# Mutations in a nanobody against a Pseudomonas DUF1799 domain-containing protein

Target sequence: MTPTDLPEQTVEVWPDAWPAFRLFEALGTQWRQGSGRPTGLDYGVVPAVASMLGIDRHALAALFSDLRVMEAEALAAMAETAE

Starting nanobody, numbered sequentially along the chain: QVQLQESGGGLVQPGGSLRLSCAASGSISKLLYVGWYRQDPGKGRELVALIFINGSTVYAGSVKGRFTISRDNAKNTVYLEMSSLKPEDTAVYYCNANKIDAAGILTSFWGQGTQVTVSS

The two are predicted to dock like this:
Amino acid sequence: MTPTDLPEQTVEVWPDAWPAFRLFEALGTQWRQGSGRPTGLDYGVVPAVASMLGIDRHALAALFSDLRVMEAEALAAMAETAE
Amino acid sequence: QVQLQESGGGLVQPGGSLRLSCAASGSISKLLYVGWYRQDPGKGRELVALIFINGSTVYAGSVKGRFTISRDNAKNTVYLEMSSLKPEDTAVYYCNANKIDAAGILTSFWGQGTQVTVSS
């Protein structure tokens, strides 16, 4: 259970999705491009996207390593799909 | 287009075990990740477990150590082995498959769900 001081603002439903996975999905439009193919996620936008998803700033540091794992797996899968 | 069919749900007593299966109509070896979500009535879907194309797994904290996700690429099937089941694990469990193309565009596919009920 995360700190819940915020739940009363609009919706009682708690996000059930794992926060790093939610962040990874939201970053689907933020792939850096090189030589016509993705090279990695744009980390510069990560704090802003996390904030829009309601992810607590203190939780973001703990999520970053999980995000990098998902990024690496996505890059590998993109390479296999291309060939 | 990937079509997913869940099976293996049912009624079990607390402490019991179940194995959920998710059979895919297409090859799962090209899917970036496949996962299981669960949903209580009137709530949003909660991530339970993911397995990525390289075999790496991620679990929700509430199920870590009790649930195991795995896949068999030859059978195009993903499994969720659930042990030490608790009443709070009662939910409809959905299989979710995610394909990413060479441009980085992710497409998700969902099954229809299978009910798991943990009750004495």
């Amino acid at each position: 259970m995360t700190p819940t001081d915020l739940p009363e603002q609009t919706v009682e439903v708690w996000p059930d999705a794992w926060p790093a996975f939610r962040l990874f999905e939201a970053l689907g439009t933020q792939w850096r491009q090189g030589s016509g193919r993705p090279t990695g996620l744009d980390y510069g936008v990560v704090p802003a996207v996390a904030s829009m998803l309601g992810i607590d700033r203190h939780a973001l540091a703990a999520l970053f390593s999980d995000l990098r794992v998902m990024e690496a797996e996505a890059l590998a899968a993109m390479a296999e799909t291309a060939e | 287009q990937v079509q997913l069919q869940e099976s293996g749900g049912g009624l079990v007593q607390p402490g019991g075990s179940l194995r959920l299966s998710c059979a895919a109509s297409g090859s799962i070896s090209k899917l970036l990740y496949v996962g299981w979500y669960r949903q209580d009535p009137g709530k949003g879907r909660e991530l339970v477990a993911l397995i990525f194309i390289n075999g790496s797994t991620v679990y929700a904290g509430s199920v870590k150590g009790r649930f195991t996700i795995s896949r068999d690429n030859a059978k195009n099937t993903v499994y969720l082995e659930m042990s030490s089941l608790k009443p709070e694990d009662t939910a409809v469990y959905y299989c979710n498959a995610n394909k990413i193309d060479a441009a980085g565009i992710l497409t998700s596919f969902w099954g229809q769900g299978t009910q798991v009920t943990v009750s004495s």

All structures and effects on binding described here are computed predictions, not measurements.

## L50Y

The predicted consequence of L50Y is that binding holds. In the starting design, which is the current lead, L50 of CDR2 rests against target F21. The mutant cannot be placed reliably, so contacts do not explain the tolerance. Leucine stays.

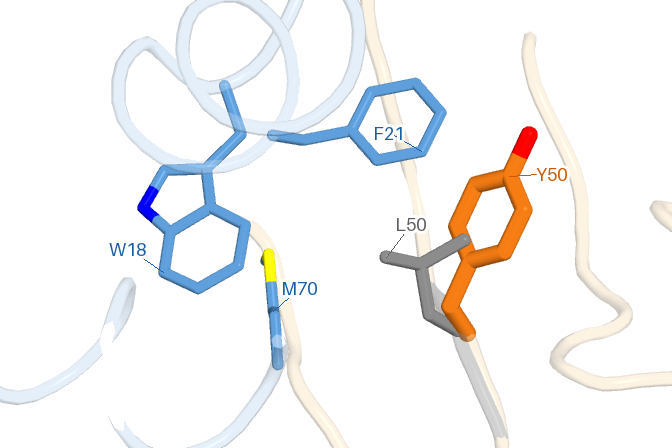
L50Y overlaid on the earlier pose, with the old side chain gray, the new one orange, and target W18, F21 and M70 blue. Here and below, any dashes link polar atoms that lie close in one sampled model; the text goes by what most predictions agree on, which may be fewer bonds.

## A102R

In the predictions, the CDR3 mutant A102R matches the current lead. Alanine touches target A82, while arginine reaches target T81 and forms a salt bridge with E83. It also approaches target R37, whose like charge may cancel the benefit. Alanine is kept.

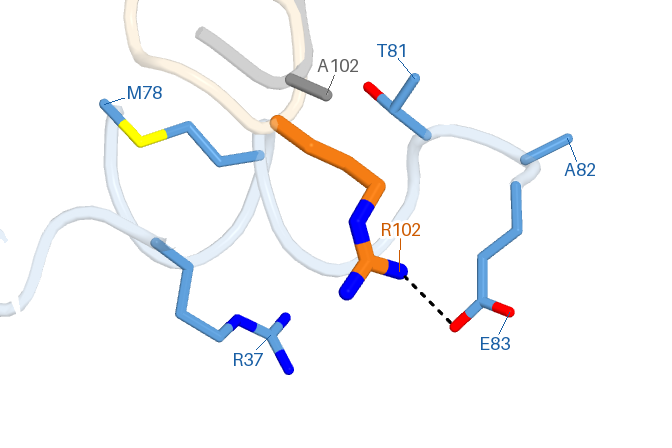
A102R with target R37, M78, T81, A82 and E83.

## G104L

Modelling suggests that G104L leaves affinity lower than before. This CDR3 glycine only grazes target G28, W31, P38 and M78, and the mutant has no dependable pose. There may be too little room for leucine, or the loop may need the flexibility of glycine, which stays.

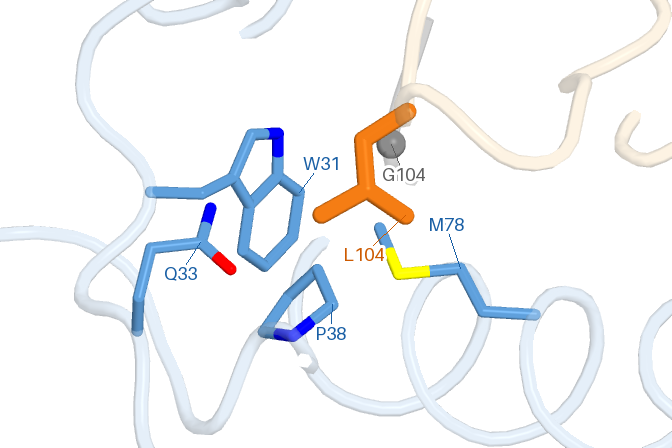
G104L overlaid on the earlier pose, with target W31, Q33, P38 and M78.

## I100P

Predicted affinity after I100P stands below that of the current lead. In CDR3, I100 lies against target A77 and M78 and makes a backbone hydrogen bond to T81. Proline's contacts are uncertain, but its ring probably constrains the loop and offers less nonpolar reach. The mutation is dropped.

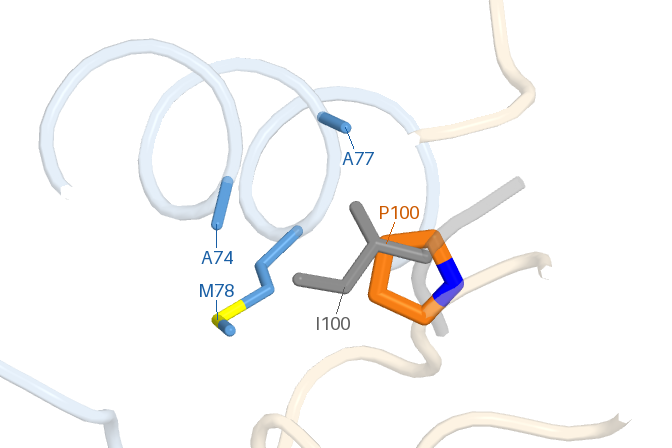
I100P with target A74, A77 and M78.

## L32V

Computed binding by the L32V mutant trails that of the current lead. L32 of CDR1 nestles against target F24, E73 and A74. No reliable pose emerges with valine, which is also nonpolar but may be too short to span these helical residues. Leucine is retained.

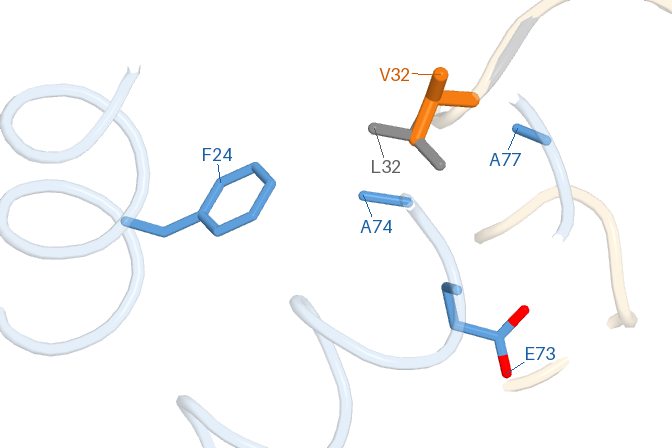
L32V overlaid on the earlier pose, with target F24, E73, A74 and A77.

## I100N

I100N in CDR3 is expected to lower affinity. The mutant's placement is uncertain, but a polar amide is plausibly a poor substitute for isoleucine against the nonpolar side chains of target A77 and M78. The current lead is unchanged.

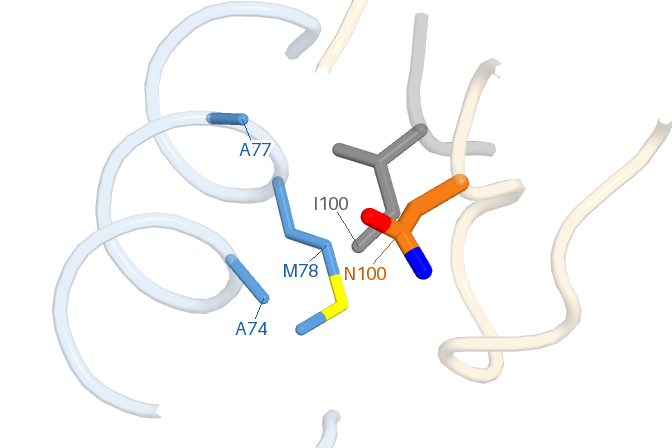
I100N with target A74, A77 and M78.

## S56Y

For S56Y, the prediction is that binding improves. The CDR2 serine has no lasting contact, whereas tyrosine lies against target A17, D66, V69 and M70 and hydrogen-bonds to D66. The ring probably covers surface that serine cannot reach, although the nanobody also shifts on the target, which may contribute. This mutant becomes the current lead.

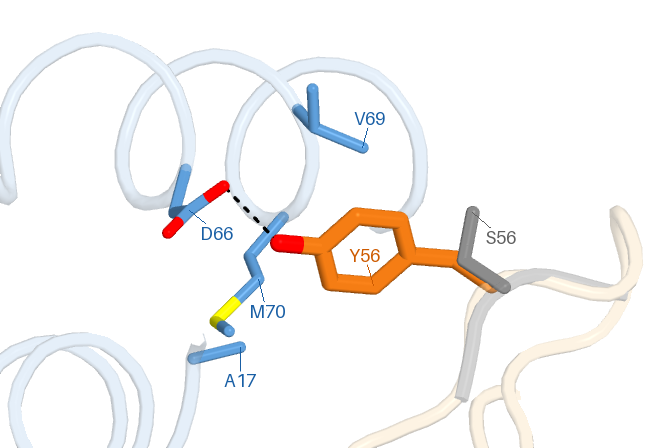
S56Y with the old binder overlaid on the new pose, beside target A17, D66, V69 and M70.

## L50I

Set against the current lead, L50I is predicted to perform about equally. Both isomers touch target F21 from CDR2, so the branch point seems to matter little for this nonpolar contact. Leucine remains.

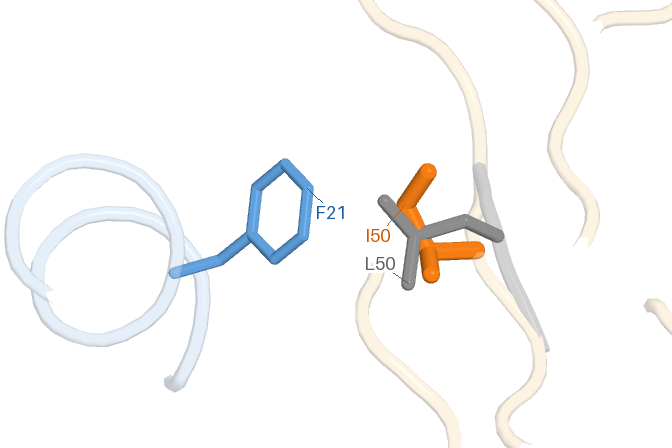
L50I with target F21.

## Y33R

The calculations suggest that Y33R leaves affinity lower than before. Y33 of CDR1 leans on target F21, and the mutant cannot be positioned with confidence. Exchanging an aromatic ring for a flexible, charged chain probably sacrifices that packing. Tyrosine stays.

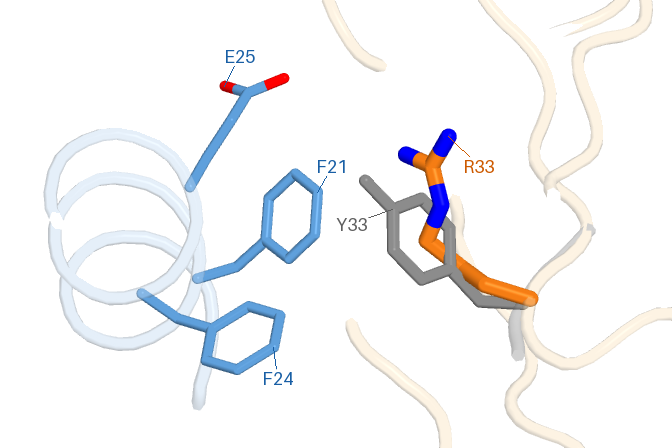
Y33R overlaid on the earlier pose, with target F21, F24 and E25.

## F52W

Modelled affinity after F52W stands level with that of the current lead. F52 in CDR2 contacts target F21, M70 and E73. Tryptophan keeps the latter two and trades F21 for F24, while binder Y56 loses touch with target V69. The larger ring appears to redistribute packing without net gain and is not adopted.

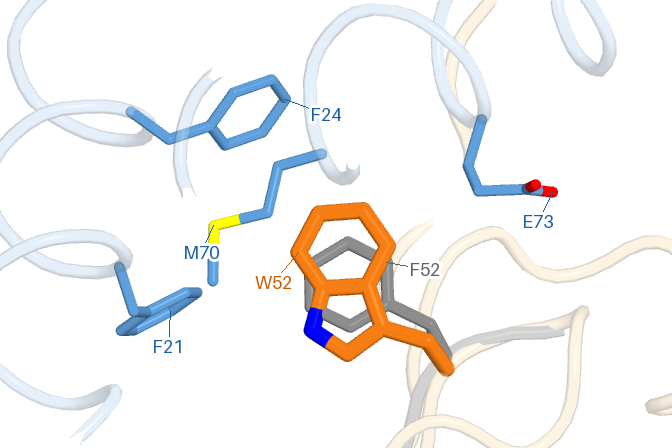
F52W with target F21, F24, M70 and E73.

## Y59H

Predicted binding by the Y59H mutant resembles that of the current lead. The CDR2 tyrosine merely brushes target W18, and histidine has similarly faint contact with target D16 and W18. The position seems peripheral, and tyrosine is kept.

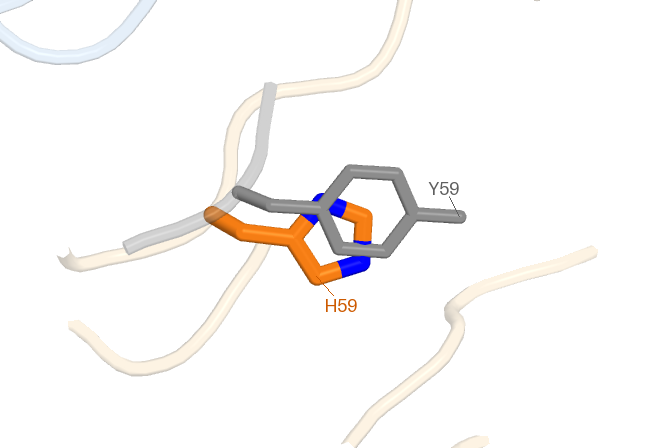
Y59H, with no target residue near enough to be drawn.

## N54R

N54R in CDR2 is expected to raise affinity. Asparagine touches target E73 and hydrogen-bonds to it. Arginine gives up one hydrogen bond but preserves the backbone one and extends its packing to target A76. Binder I53 gains packing and a backbone hydrogen bond with E73, and binder L32 reaches target A77.

A closer fit along this helix, perhaps helped by positive charge near the glutamate, may explain the gain. The mutant becomes the current lead.

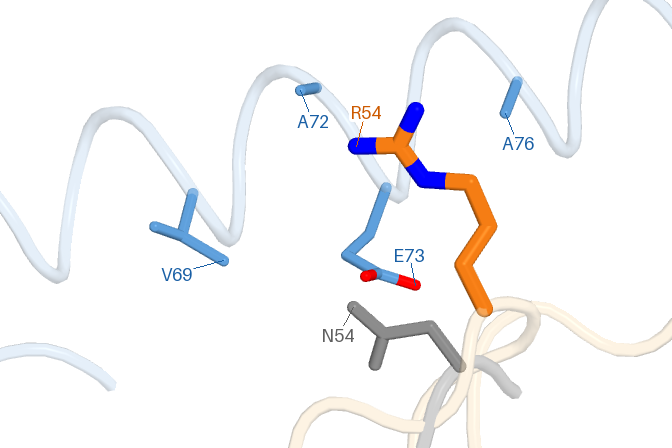
N54R with target V69, A72, E73 and A76.

## L106R

The computed consequence of L106R is that binding improves. Leucine at this CDR3 position has no persistent partner, but arginine forms a salt bridge with target E25. Binder Y33 also gains packing and a hydrogen bond with E25, so the benefit probably comes from engaging one carboxylate from two loops. R106 joins Y56 and R54 in the current lead.

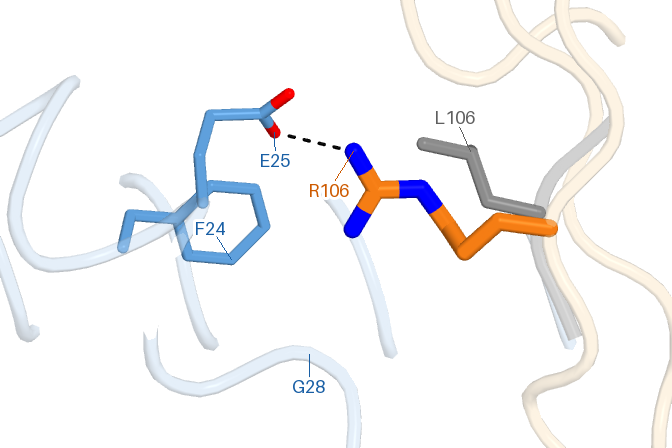
L106R with target F24, E25 and G28.

## Y56F

The Y56F mutant matches the current lead in predicted binding. Phenylalanine loses the hydrogen bond to target D66, keeps contact with V69, M70 and E73, and adds packing against target A17 and D66. This suggests that the ring matters more than the hydroxyl at this CDR2 position. Tyrosine is carried forward.

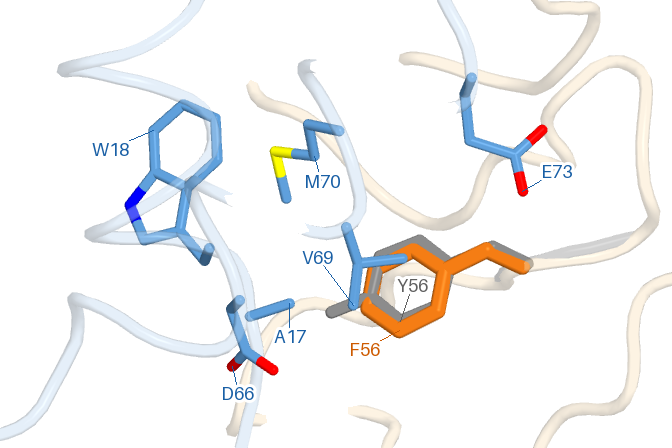
Y56F with target A17, W18, D66, V69, M70 and E73.

## D101E

Modelling suggests that D101E leaves affinity where it was. Either acidic residue in CDR3 only skims target M78 and T81, so the extra length apparently finds no partner. Aspartate stays.

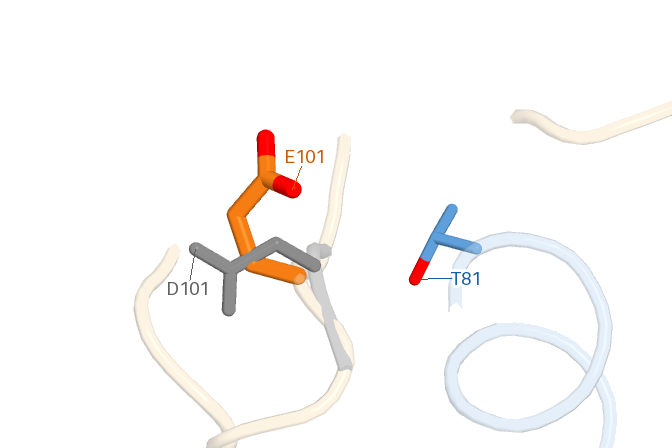
D101E with target T81.

## A102I

Computed affinity after A102I stands level with that of the current lead. Both residues touch target A82 and make a backbone hydrogen bond to T81, and isoleucine adds contact with target R37. As with arginine here, a larger side chain brings no evident advantage, and CDR3 keeps its alanine.

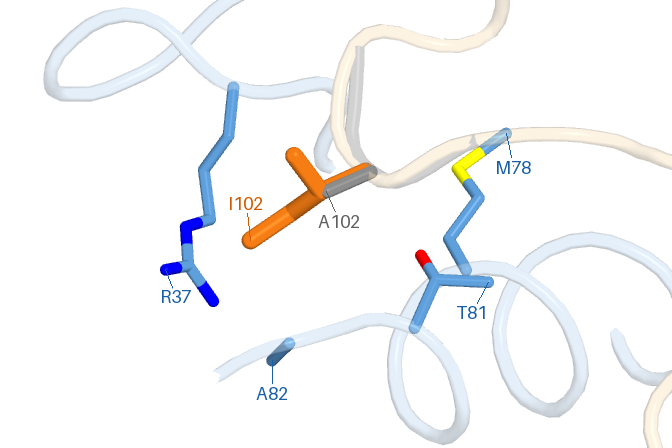
A102I with target R37, M78, T81 and A82.

## I100L

Modelled binding by the I100L mutant falls behind that of the current lead. Leucine keeps contact with target M78, trades A77 for A74 and makes a backbone hydrogen bond to T81, while binder I53 gains target A76. These contacts do not readily explain the loss. Taken with proline and asparagine, the result suggests that this CDR3 site favors the particular shape of isoleucine, which is retained.

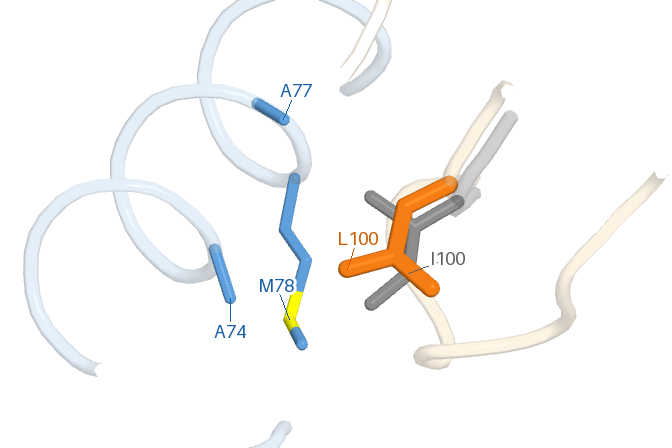
I100L with target A74, A77 and M78.

## F52N

F52N is expected to lower affinity sharply. In the current lead, this CDR2 ring sits among target F21, F24, M70 and E73, and the mutant has no trustworthy pose. Since tryptophan is tolerated, the likely cause is the loss of a large nonpolar surface from a mostly hydrophobic cluster. Phenylalanine stays.

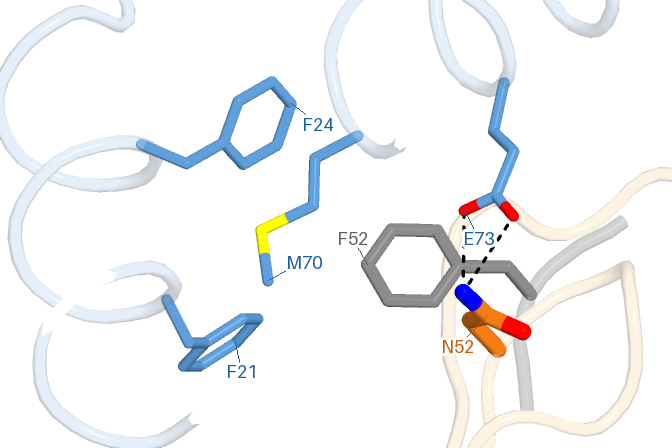
F52N with target F21, F24, M70 and E73.

## The final design and what the target favors

The best design carries N54R, S56Y and L106R. It is predicted to bind far better than the starting nanobody, and its interface is modelled with moderate confidence.

Final sequence: QVQLQESGGGLVQPGGSLRLSCAASGSISKLLYVGWYRQDPGKGRELVALIFIRGYTVYAGSVKGRFTISRDNAKNTVYLEMSSLKPEDTAVYYCNANKIDAAGIRTSFWGQGTQVTVSS

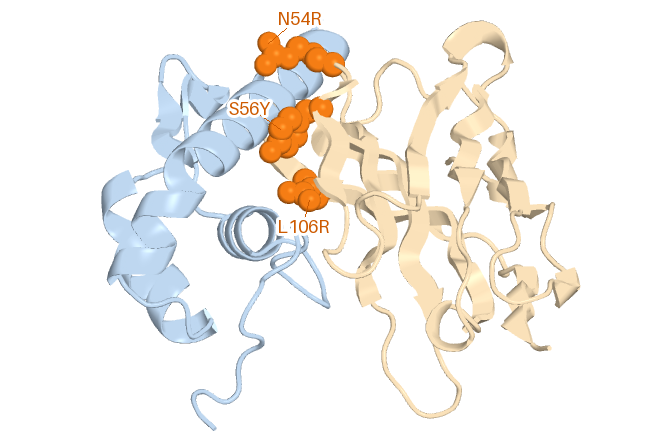
The final complex, with the target pale blue, the binder pale orange and the side chains that differ from the start as orange spheres.

The predictions favor a nonpolar core laid across the target's helices. A large aromatic residue at binder position 52 meets target F21, F24 and M70, and tyrosine at 33 also rests on F21. Leucine at binder position 32 spans target F24, A74 and A77, and isoleucine at 100 fits target A77 and M78. Tyrosine or phenylalanine at binder position 56 extends this surface over target V69 and M70.

Around that core, the predictions favor arginines facing glutamates: binder R54 and R106 form salt bridges with target E73 and E25, respectively, in the final model. Binder positions 50, 59, 101 and 102 accept the replacements tried without predicted benefit.

The binder changes to avoid, by these predictions, are a small polar residue at 52 above all, along with arginine at 33, a shorter side chain at 32, bulk at G104, and replacement of I100, even by leucine.